Scientist: Which surface does this minibinder cover? Its target is a bacterial GP-PDE domain-containing protein.

Target: MDTVRINDRKNCRIIAHRGLSGIECENSMPAFVAAGNRSYFGIETDVHVTSDGKYIIIHDDTTGRVAAGNDHPVEETDYETLRGIMLADRGGLTGRTDLRLPSLDEYFLVCERYGKTSVLELKNHMLPEHVAGIVSAARASGHLEKTVFISFDLDNMIELRRLLPEHRLQFLTGGCDAHTLERLKKYRLDLDIYYPSLTKEIVDEVHANGLEVNCWTCDNAADAERLIGMGVDYITTNILE

Starting binder: YAETKRNAKRFAAGEADADPLTDAFVESVRSNDFGMARQILRFLRRFPEAEERFIREASERYPGPDEQVEFVTRLDRLH

Computed backbone of the complex, before any changes:
């Protein structure tokens, strides 16, 4: 199994969604290492706050989908319990001891080791102290300057901007109308948009305001070539390279 | 978010209609604020059958809430 190649990336930077998740298990250390050893500019992942205030890497609000039905509500479960869960392999079977929910620190370690930008999604609404704790973890890892924070939650993004006045931040959206653009300009947020909603006009407008465009989740090479032709700055993908 | 959480709990318990959540959900989707839309669904999904009942009641006021819920759910899954 191998990546699907883009003919000409031009200046577009490719981000591995939940690691190289088209080949390895999503949001796992193998997926991060696989992306780290390839041409990706960055590695995207998802962070939640556990019931005891620690940081765990997983996309869903519950563990069942990735853990062969071993289902726990992530934000209502303590860190030690979550770290003990065995994830399913790509065949749906548990048994590999290297398939566990990563810690935030383990994710930063891989990104730092391979010189990859961390594209870190803050899942759900977080209390300001947890947003600050995640920034502190990025700083302590030495990887803060190569970390781009993203979220669907505008209040998370506002708090991140307060803590990091000059930092790279991307606002996750399903579309971009005038109201969206107003928010991007007000808080100086790059656009990180559902790619079927993206048009050349949107790219041009975002660029005219000195901001960048990421888009997701594009796994089709022809679509990626079209997006690159529009001038997008990043493509977030499970399988393209 | 505290108010939205309380509204979802009251709705799921049958103590309120869907109107406040419907207004918030529709506005959120219309303005591309998928964080709020997703958070509403997240709250409802903690209660048996609440999401399905929400869609049914919201449909009495607006066309297509089932499609909007499906769209938000798909976006969350895709990212």
């Amino acid at each position: 199994m191998d990546t699907v190649r883009i003919n000409d990336r031009k200046n577009c930077r490719i981000i591995a969604h939940r690691g190289l998740s088209g080949i390895e298990c999503e949001n796992s250390m193998p997926a991060f290492v696989a992306a780290g050893n390839r041409s990706y500019f960055g590695i995207e992942t998802d962070v939640h706050v556990t019931s005891d205030g620690k940081y765990i890497i997983i996309h869903d609000d519950t563990t069942g989908r990735v853990a062969a039905g071993n289902d726990h509500p992530v934000e209502e479960t303590d860190y030690e319990t979550l770290r003990g869960i065995m994830l399913a392999d790509r065949g749906g079977l548990t048994g590999r001891t290297d398939l566990r929910l990563p810690s935030l620190d383990e994710y930063f370690l891989v990104c730092e080791r391979y010189g990859k930008t961390s594209v870190l999604e803050l899942k759900n609404h977080m209390l300001p102290e947890h947003v600050a704790g995640i920034v502190s973890a990025a700083r302590a890892s030495g990887h803060l300057e190569k970390t781009v924070f993203i979220s669907f939650d505008l209040d998370n993004m506002i708090e991140l901007r307060r803590l990091l006045p000059e930092h790279r931040l991307q606002f996750l959206t399903g579309g971009c109308d005038a109201h969206t653009l107003e928010r991007l300009k007000k808080y100086r947020l790059d656009l990180d948009i559902y790619y079927p909603s993206l048009t050349k006009e949107i790219v041009d407008e975002v660029h005219a305001n000195g901001l960048e465009v990421n888009c997701w989740t594009c796994d089709n090479a022809a679509d990626a070539e079209r997006l690159i032709g529009m001038g997008v700055d990043y493509i977030t993908t499970n399988i393209l390279e | 978010y505290a108010e939205t959480k309380r509204n979802a709990k009251r709705f799921a318990a049958g103590e309120a209609d869907a109107d406040p959540l419907t207004d918030a959900f529709v506005e959120s989707v219309r303005s591309n604020d998928f964080g709020m839309a997703r958070q509403i669904l997240r709250f409802l999904r903690r209660f048996p059958e609440a999401e399905e009942r929400f869609i049914r009641e919201a449909s009495e006021r607006y066309p297509g809430p089932d499609e909007q819920v499906e769209f938000v759910t798909r976006l969350d899954r895709l990212h």

Colleague: Mostly loops and strands, including the target's aromatic Phe152, Tyr194 and Trp216. All structures and binding effects here are computed, not measured.

Scientist: The binder's Arg38 sits near the target's Lys123, also positive. Should R38K count as a gain in binding?

Colleague: No, a large loss is predicted, with no reliable placement. Lysine keeps the charge, so arginine's reach or hydrogen bonding may matter.

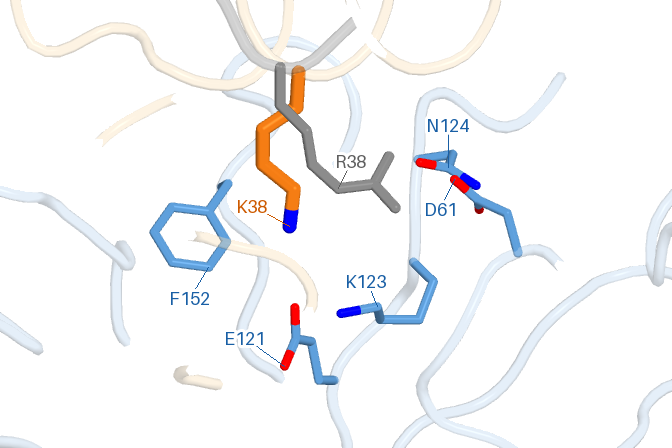
R38K with target Asp61, Lys123 and Phe152; the old side chain is gray, the new orange and the target blue. In every panel, a dashed line is a polar contact in that particular model; the text goes by what most predictions agree on, which may be fewer bonds.

Scientist: Binder Tyr1 rests against target His125 and Asp153, hydrogen-bonding to the latter. Does Y1H give the target a stronger partner?

Colleague: Yes, as modelled, and it becomes the baseline. His1 keeps the His125 contact and bonds to target Asp155, while binder Asn32 gains hydrogen bonds to Thr173 and Thr180. Those additions may explain it.

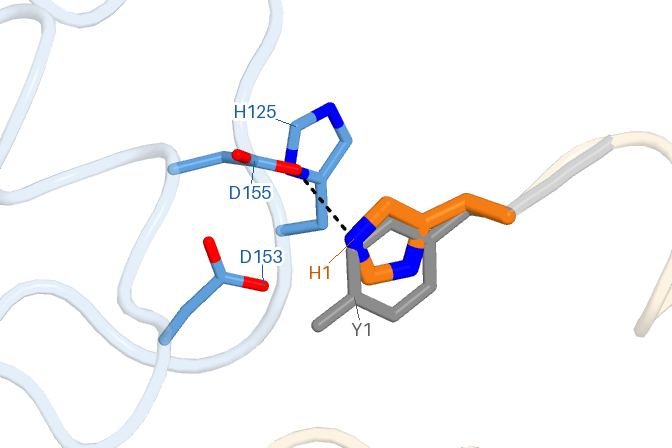
Y1H with target His125, Asp153 and Asp155.

Scientist: Binder Arg30 only grazes target Asp177. Is R30Y stronger or weaker?

Colleague: Much weaker in the prediction, with no dependable pose. So faint a contact doesn't explain that.

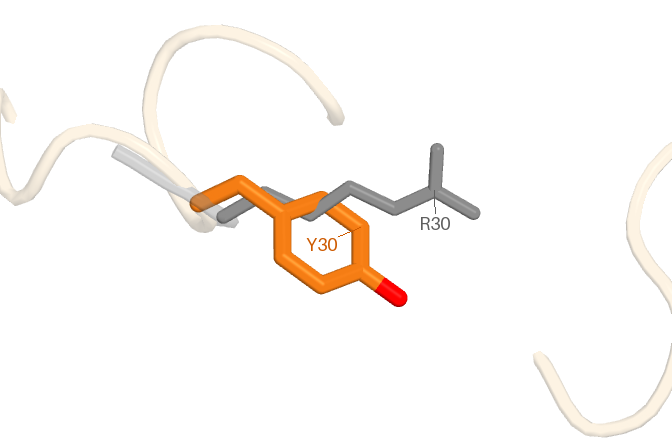
R30Y laid onto the baseline pose, with no target residue close enough to draw.

Scientist: Binder Gln39 brushes target His125. Binder His79 nestles against Phe152, Leu172 and Trp216, bonding to Glu121 and, by its backbone, His17 and Arg18. Does Q39I+H79R gain binding?

Colleague: No, predicted binding falls sharply and the placement is uncertain. Arginine may fit histidine's pocket poorly, but neither mutation is isolated.

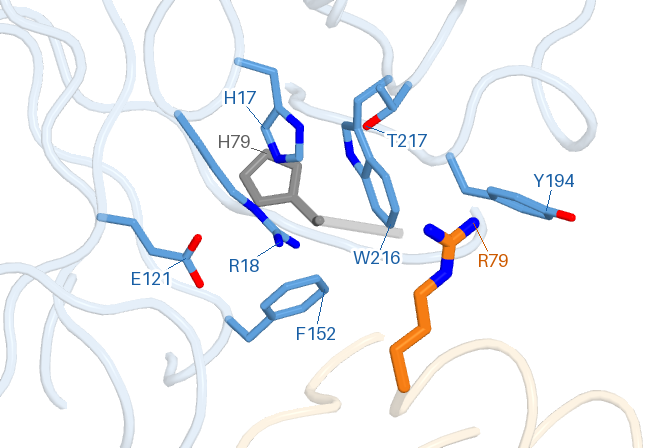
H79R laid onto the baseline pose, with target Glu121, Phe152 and Trp216.

Scientist: Binder His1 bonds to target Asp155, Arg42 forms salt bridges with target Asp61 and Glu75, and Asp76 with target Lys123. Does H1D+R42K+D76S make a stronger partner?

Colleague: No, a far weaker one is expected, without a convincing pose. Losing a salt bridge or placing an acid near Asp155 could contribute.

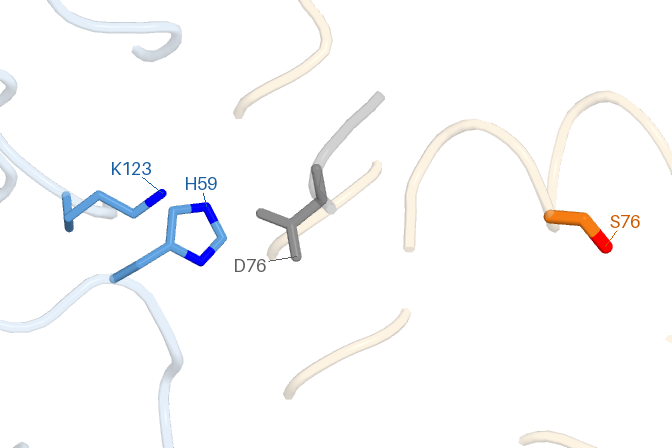
D76S laid onto the baseline pose, with target His59 and Lys123.

Scientist: Binder Phe34 lies against target Phe152, Thr173 and Gly174. Phe71 and Leu75 cover target Tyr194, with Leu75 also reaching Trp216. F34I+F71I+L75R: stronger or weaker?

Colleague: Far weaker, as computed. Both isoleucines keep their partners, but Arg75 merely skims target His59, and binder Ser31 and Asn32 lose hydrogen bonds. Lost hydrophobic packing plausibly outweighs a new salt bridge from binder Arg45 to Asp61.

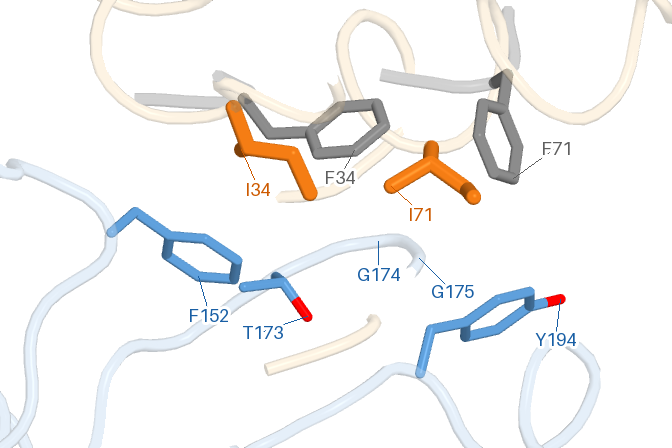
F34I+F71I with target Phe152, Gly174 and Tyr194.

Scientist: Binder Asp76 pairs with Lys123, and its backbone bonds to target His59. Is D76E a gain?

Colleague: No, it is predicted to be neutral, so the baseline stays. Glutamate keeps both interactions, suggesting there is room for a longer acid.

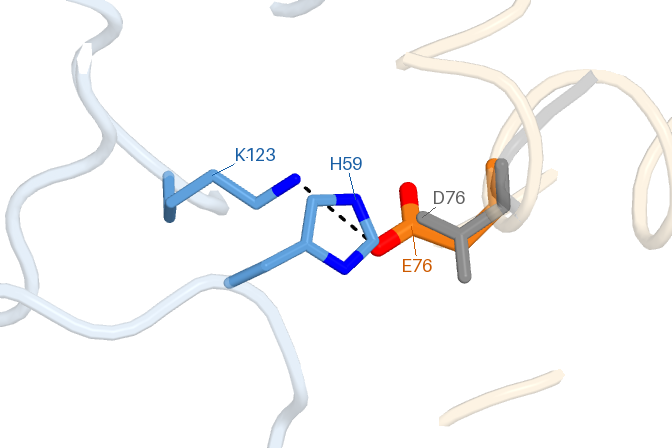
D76E with target His59 and Lys123.

Scientist: Binder His1 contacts His125 and Asp155, while His79 occupies the pocket by Glu121. Does H1D+H79M offer a stronger partner?

Colleague: No, a much weaker one in the modelling, with no trustworthy placement. Methionine cannot replace histidine's bond to Glu121, though Asp1 could also be responsible.

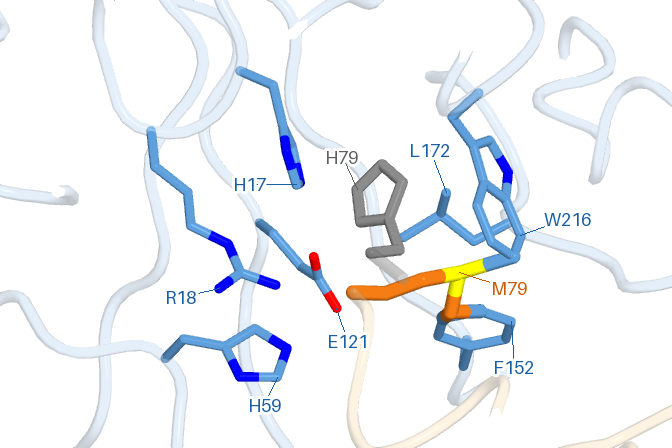
H79M with target Glu121, Phe152 and Trp216.

Scientist: Binder Phe34, Leu75 and Asp76 touch target Phe152, Trp216 and Lys123, respectively. Which word fits F34Y+L75R+D76Y, stronger or weaker?

Colleague: Weaker, by a wide predicted margin, and the pose is unresolved. Both rounds with L75R fare badly, hinting that charge suits this aromatic patch poorly, but other mutations accompany it.

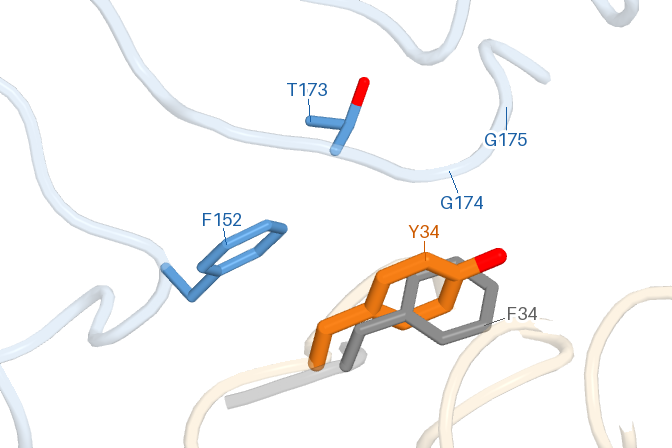
F34Y with target Phe152, Thr173 and Gly174.

Scientist: Binder His1 contacts His125 and Asp155, and Asp33 grazes target Phe152 and Arg183. Binder Arg38 now pairs with Asp61 and bonds to Asn124. Does H1Y+D33E+R38L gain binding?

Colleague: Yes, a gain is predicted, and all three carry forward. Tyr1 regains target Asp153, Glu33 bonds to target His179 and pairs with Arg183, and Leu38 meets Phe152. Binder Gln39 also engages Asn124 and His125. A longer acid and added hydrophobic contact may both help, though their shares are unknown.

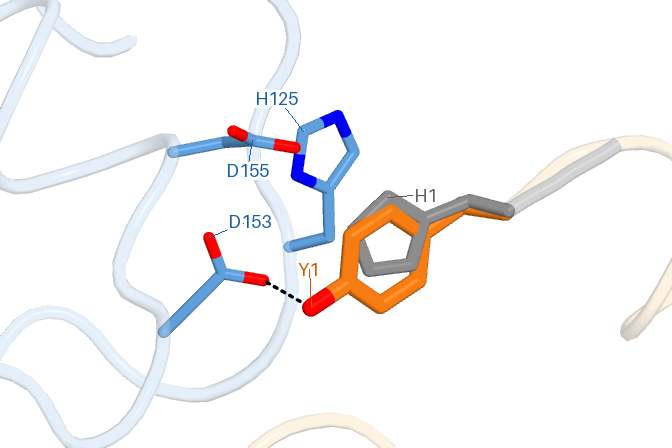
H1Y with target His125, Asp153 and Asp155.

Scientist: Binder Asn32 touches target Gly175 and bonds through its backbone to Thr173. Does N32Y make a stronger partner than this baseline?

Colleague: No, it is modelled as far weaker. Tyr32 lies against target Gly174, Gly175 and Asp177, but the backbone bond disappears. The ring may displace the binder's loop.

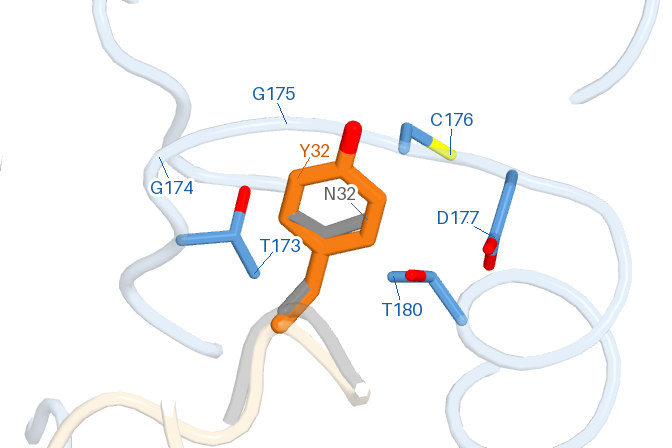
N32Y with target Thr173, Gly174, Gly175 and Asp177.

Scientist: Binder Gln39 leans on Asn124 and bonds to the backbone of His125, while Asp76 bonds to target His59. Is Q39I+D76E stronger or weaker?

Colleague: Much weaker, by prediction. Glu76 keeps its backbone bond, but Ile39 only brushes target Asp153. Since D76E alone is neutral on the earlier baseline, losing glutamine's amide is the likelier cause.

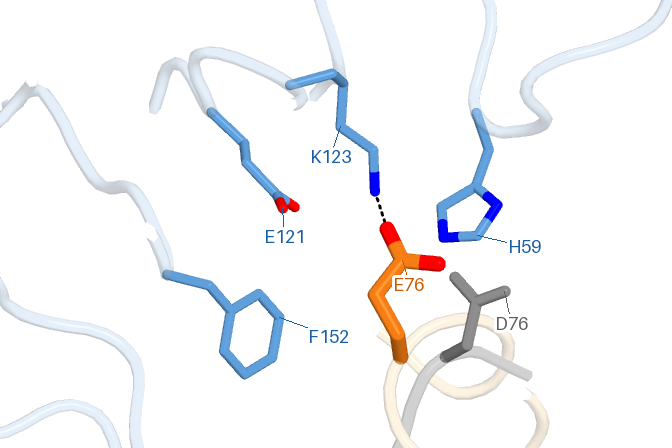
D76E with target His59, Glu121, Lys123 and Phe152.

Scientist: Binder Asp17 and Asp66 make no lasting target contact. Should D17N+D66R count as a gain?

Colleague: Yes, predicted binding improves, making this the baseline. Neither new residue holds the target either, so contacts don't explain it. Reduced negative charge might suit this acidic target.

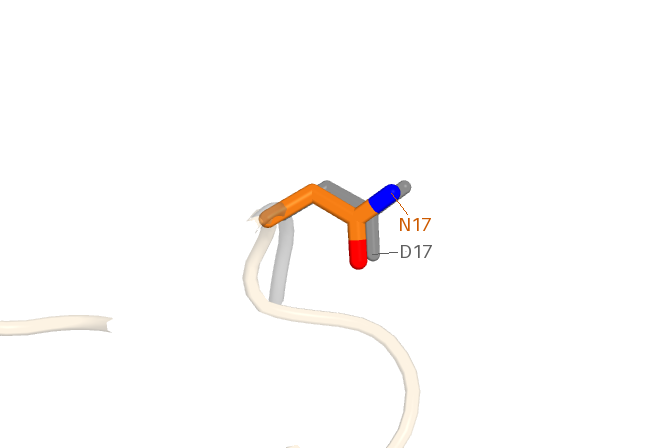
D17N, with no target residue close enough to draw.

Scientist: Binder Phe71 sits against target Gly174 and Tyr194. Does F71D give a stronger partner?

Colleague: No, a far weaker one is expected. Asp71 makes no stable contact, and binder Tyr1 and Asn32 lose hydrogen bonds. A small acid probably cannot replace the ring's packing.

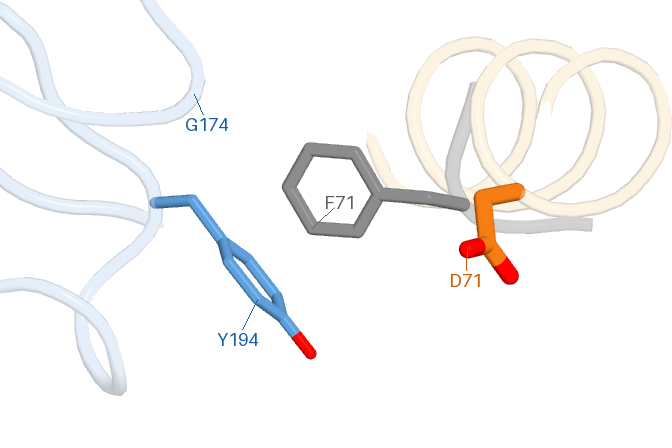
F71D with target Gly174 and Tyr194.

Scientist: Binder Gly35 bonds backbone to backbone with target Phe152, while the binder's Glu52 and Val72 lack steady partners. G35S+E52V+V72L: stronger or weaker?

Colleague: Much weaker, as computed. Ser35 bonds to target Asp153 instead, and the other two remain unengaged. Serine may crowd the backbone's approach, though the other mutations could disturb the binder's helices.

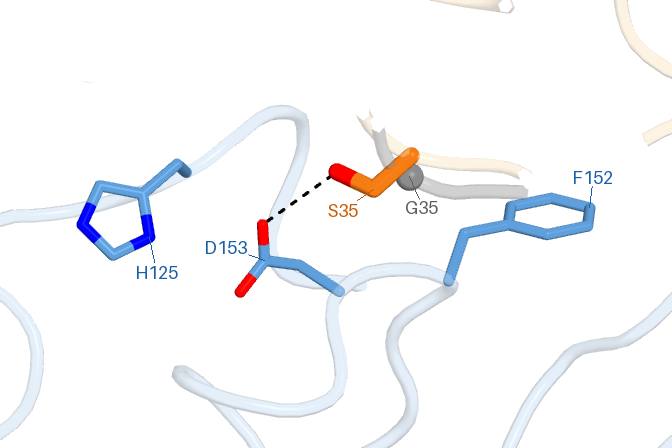
G35S with target His125, Phe152 and Asp153.

Scientist: Which design ranks best overall?

Colleague: The one carrying D17N+D33E+R38L+D66R, with Tyr1 restored. It is predicted to bind far better than the start, with a confidently modelled interface.

Its sequence: YAETKRNAKRFAAGEANADPLTDAFVESVRSNEFGMALQILRFLRRFPEAEERFIREASERYPGPREQVEFVTRLDRLH

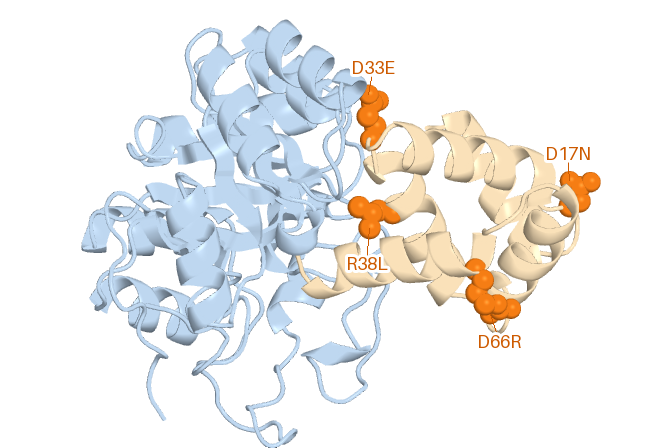
The final complex, with the target pale blue, the binder pale orange and side chains differing from the start as orange spheres.

Scientist: What does this target want from a binder?

Colleague: The predictions favor hydrophobic side chains on its aromatic surface: binder Phe71, Leu75 and Leu78 around target Tyr194 and Trp216, Leu38 on target Phe152, and Phe34 nearby. They also favor keeping binder His79, which combines pocket packing with a bond to target Glu121.

Around that core, they favor polar binder residues: amides at 32 and 39, glutamate at 33, arginines at 42 and 46 facing target acids, and an acid at 76. Position 1 accommodates histidine or tyrosine, and Gly35 allows close backbone pairing. Several of these preferences rest only on contacts or combined mutations.

The clearest things to avoid are aspartate at 71, lysine at 38 and tyrosine at 30 or 32. More tentatively, the predictions disfavor isoleucine at 39, arginine at 75 and replacing Gly35 or His79.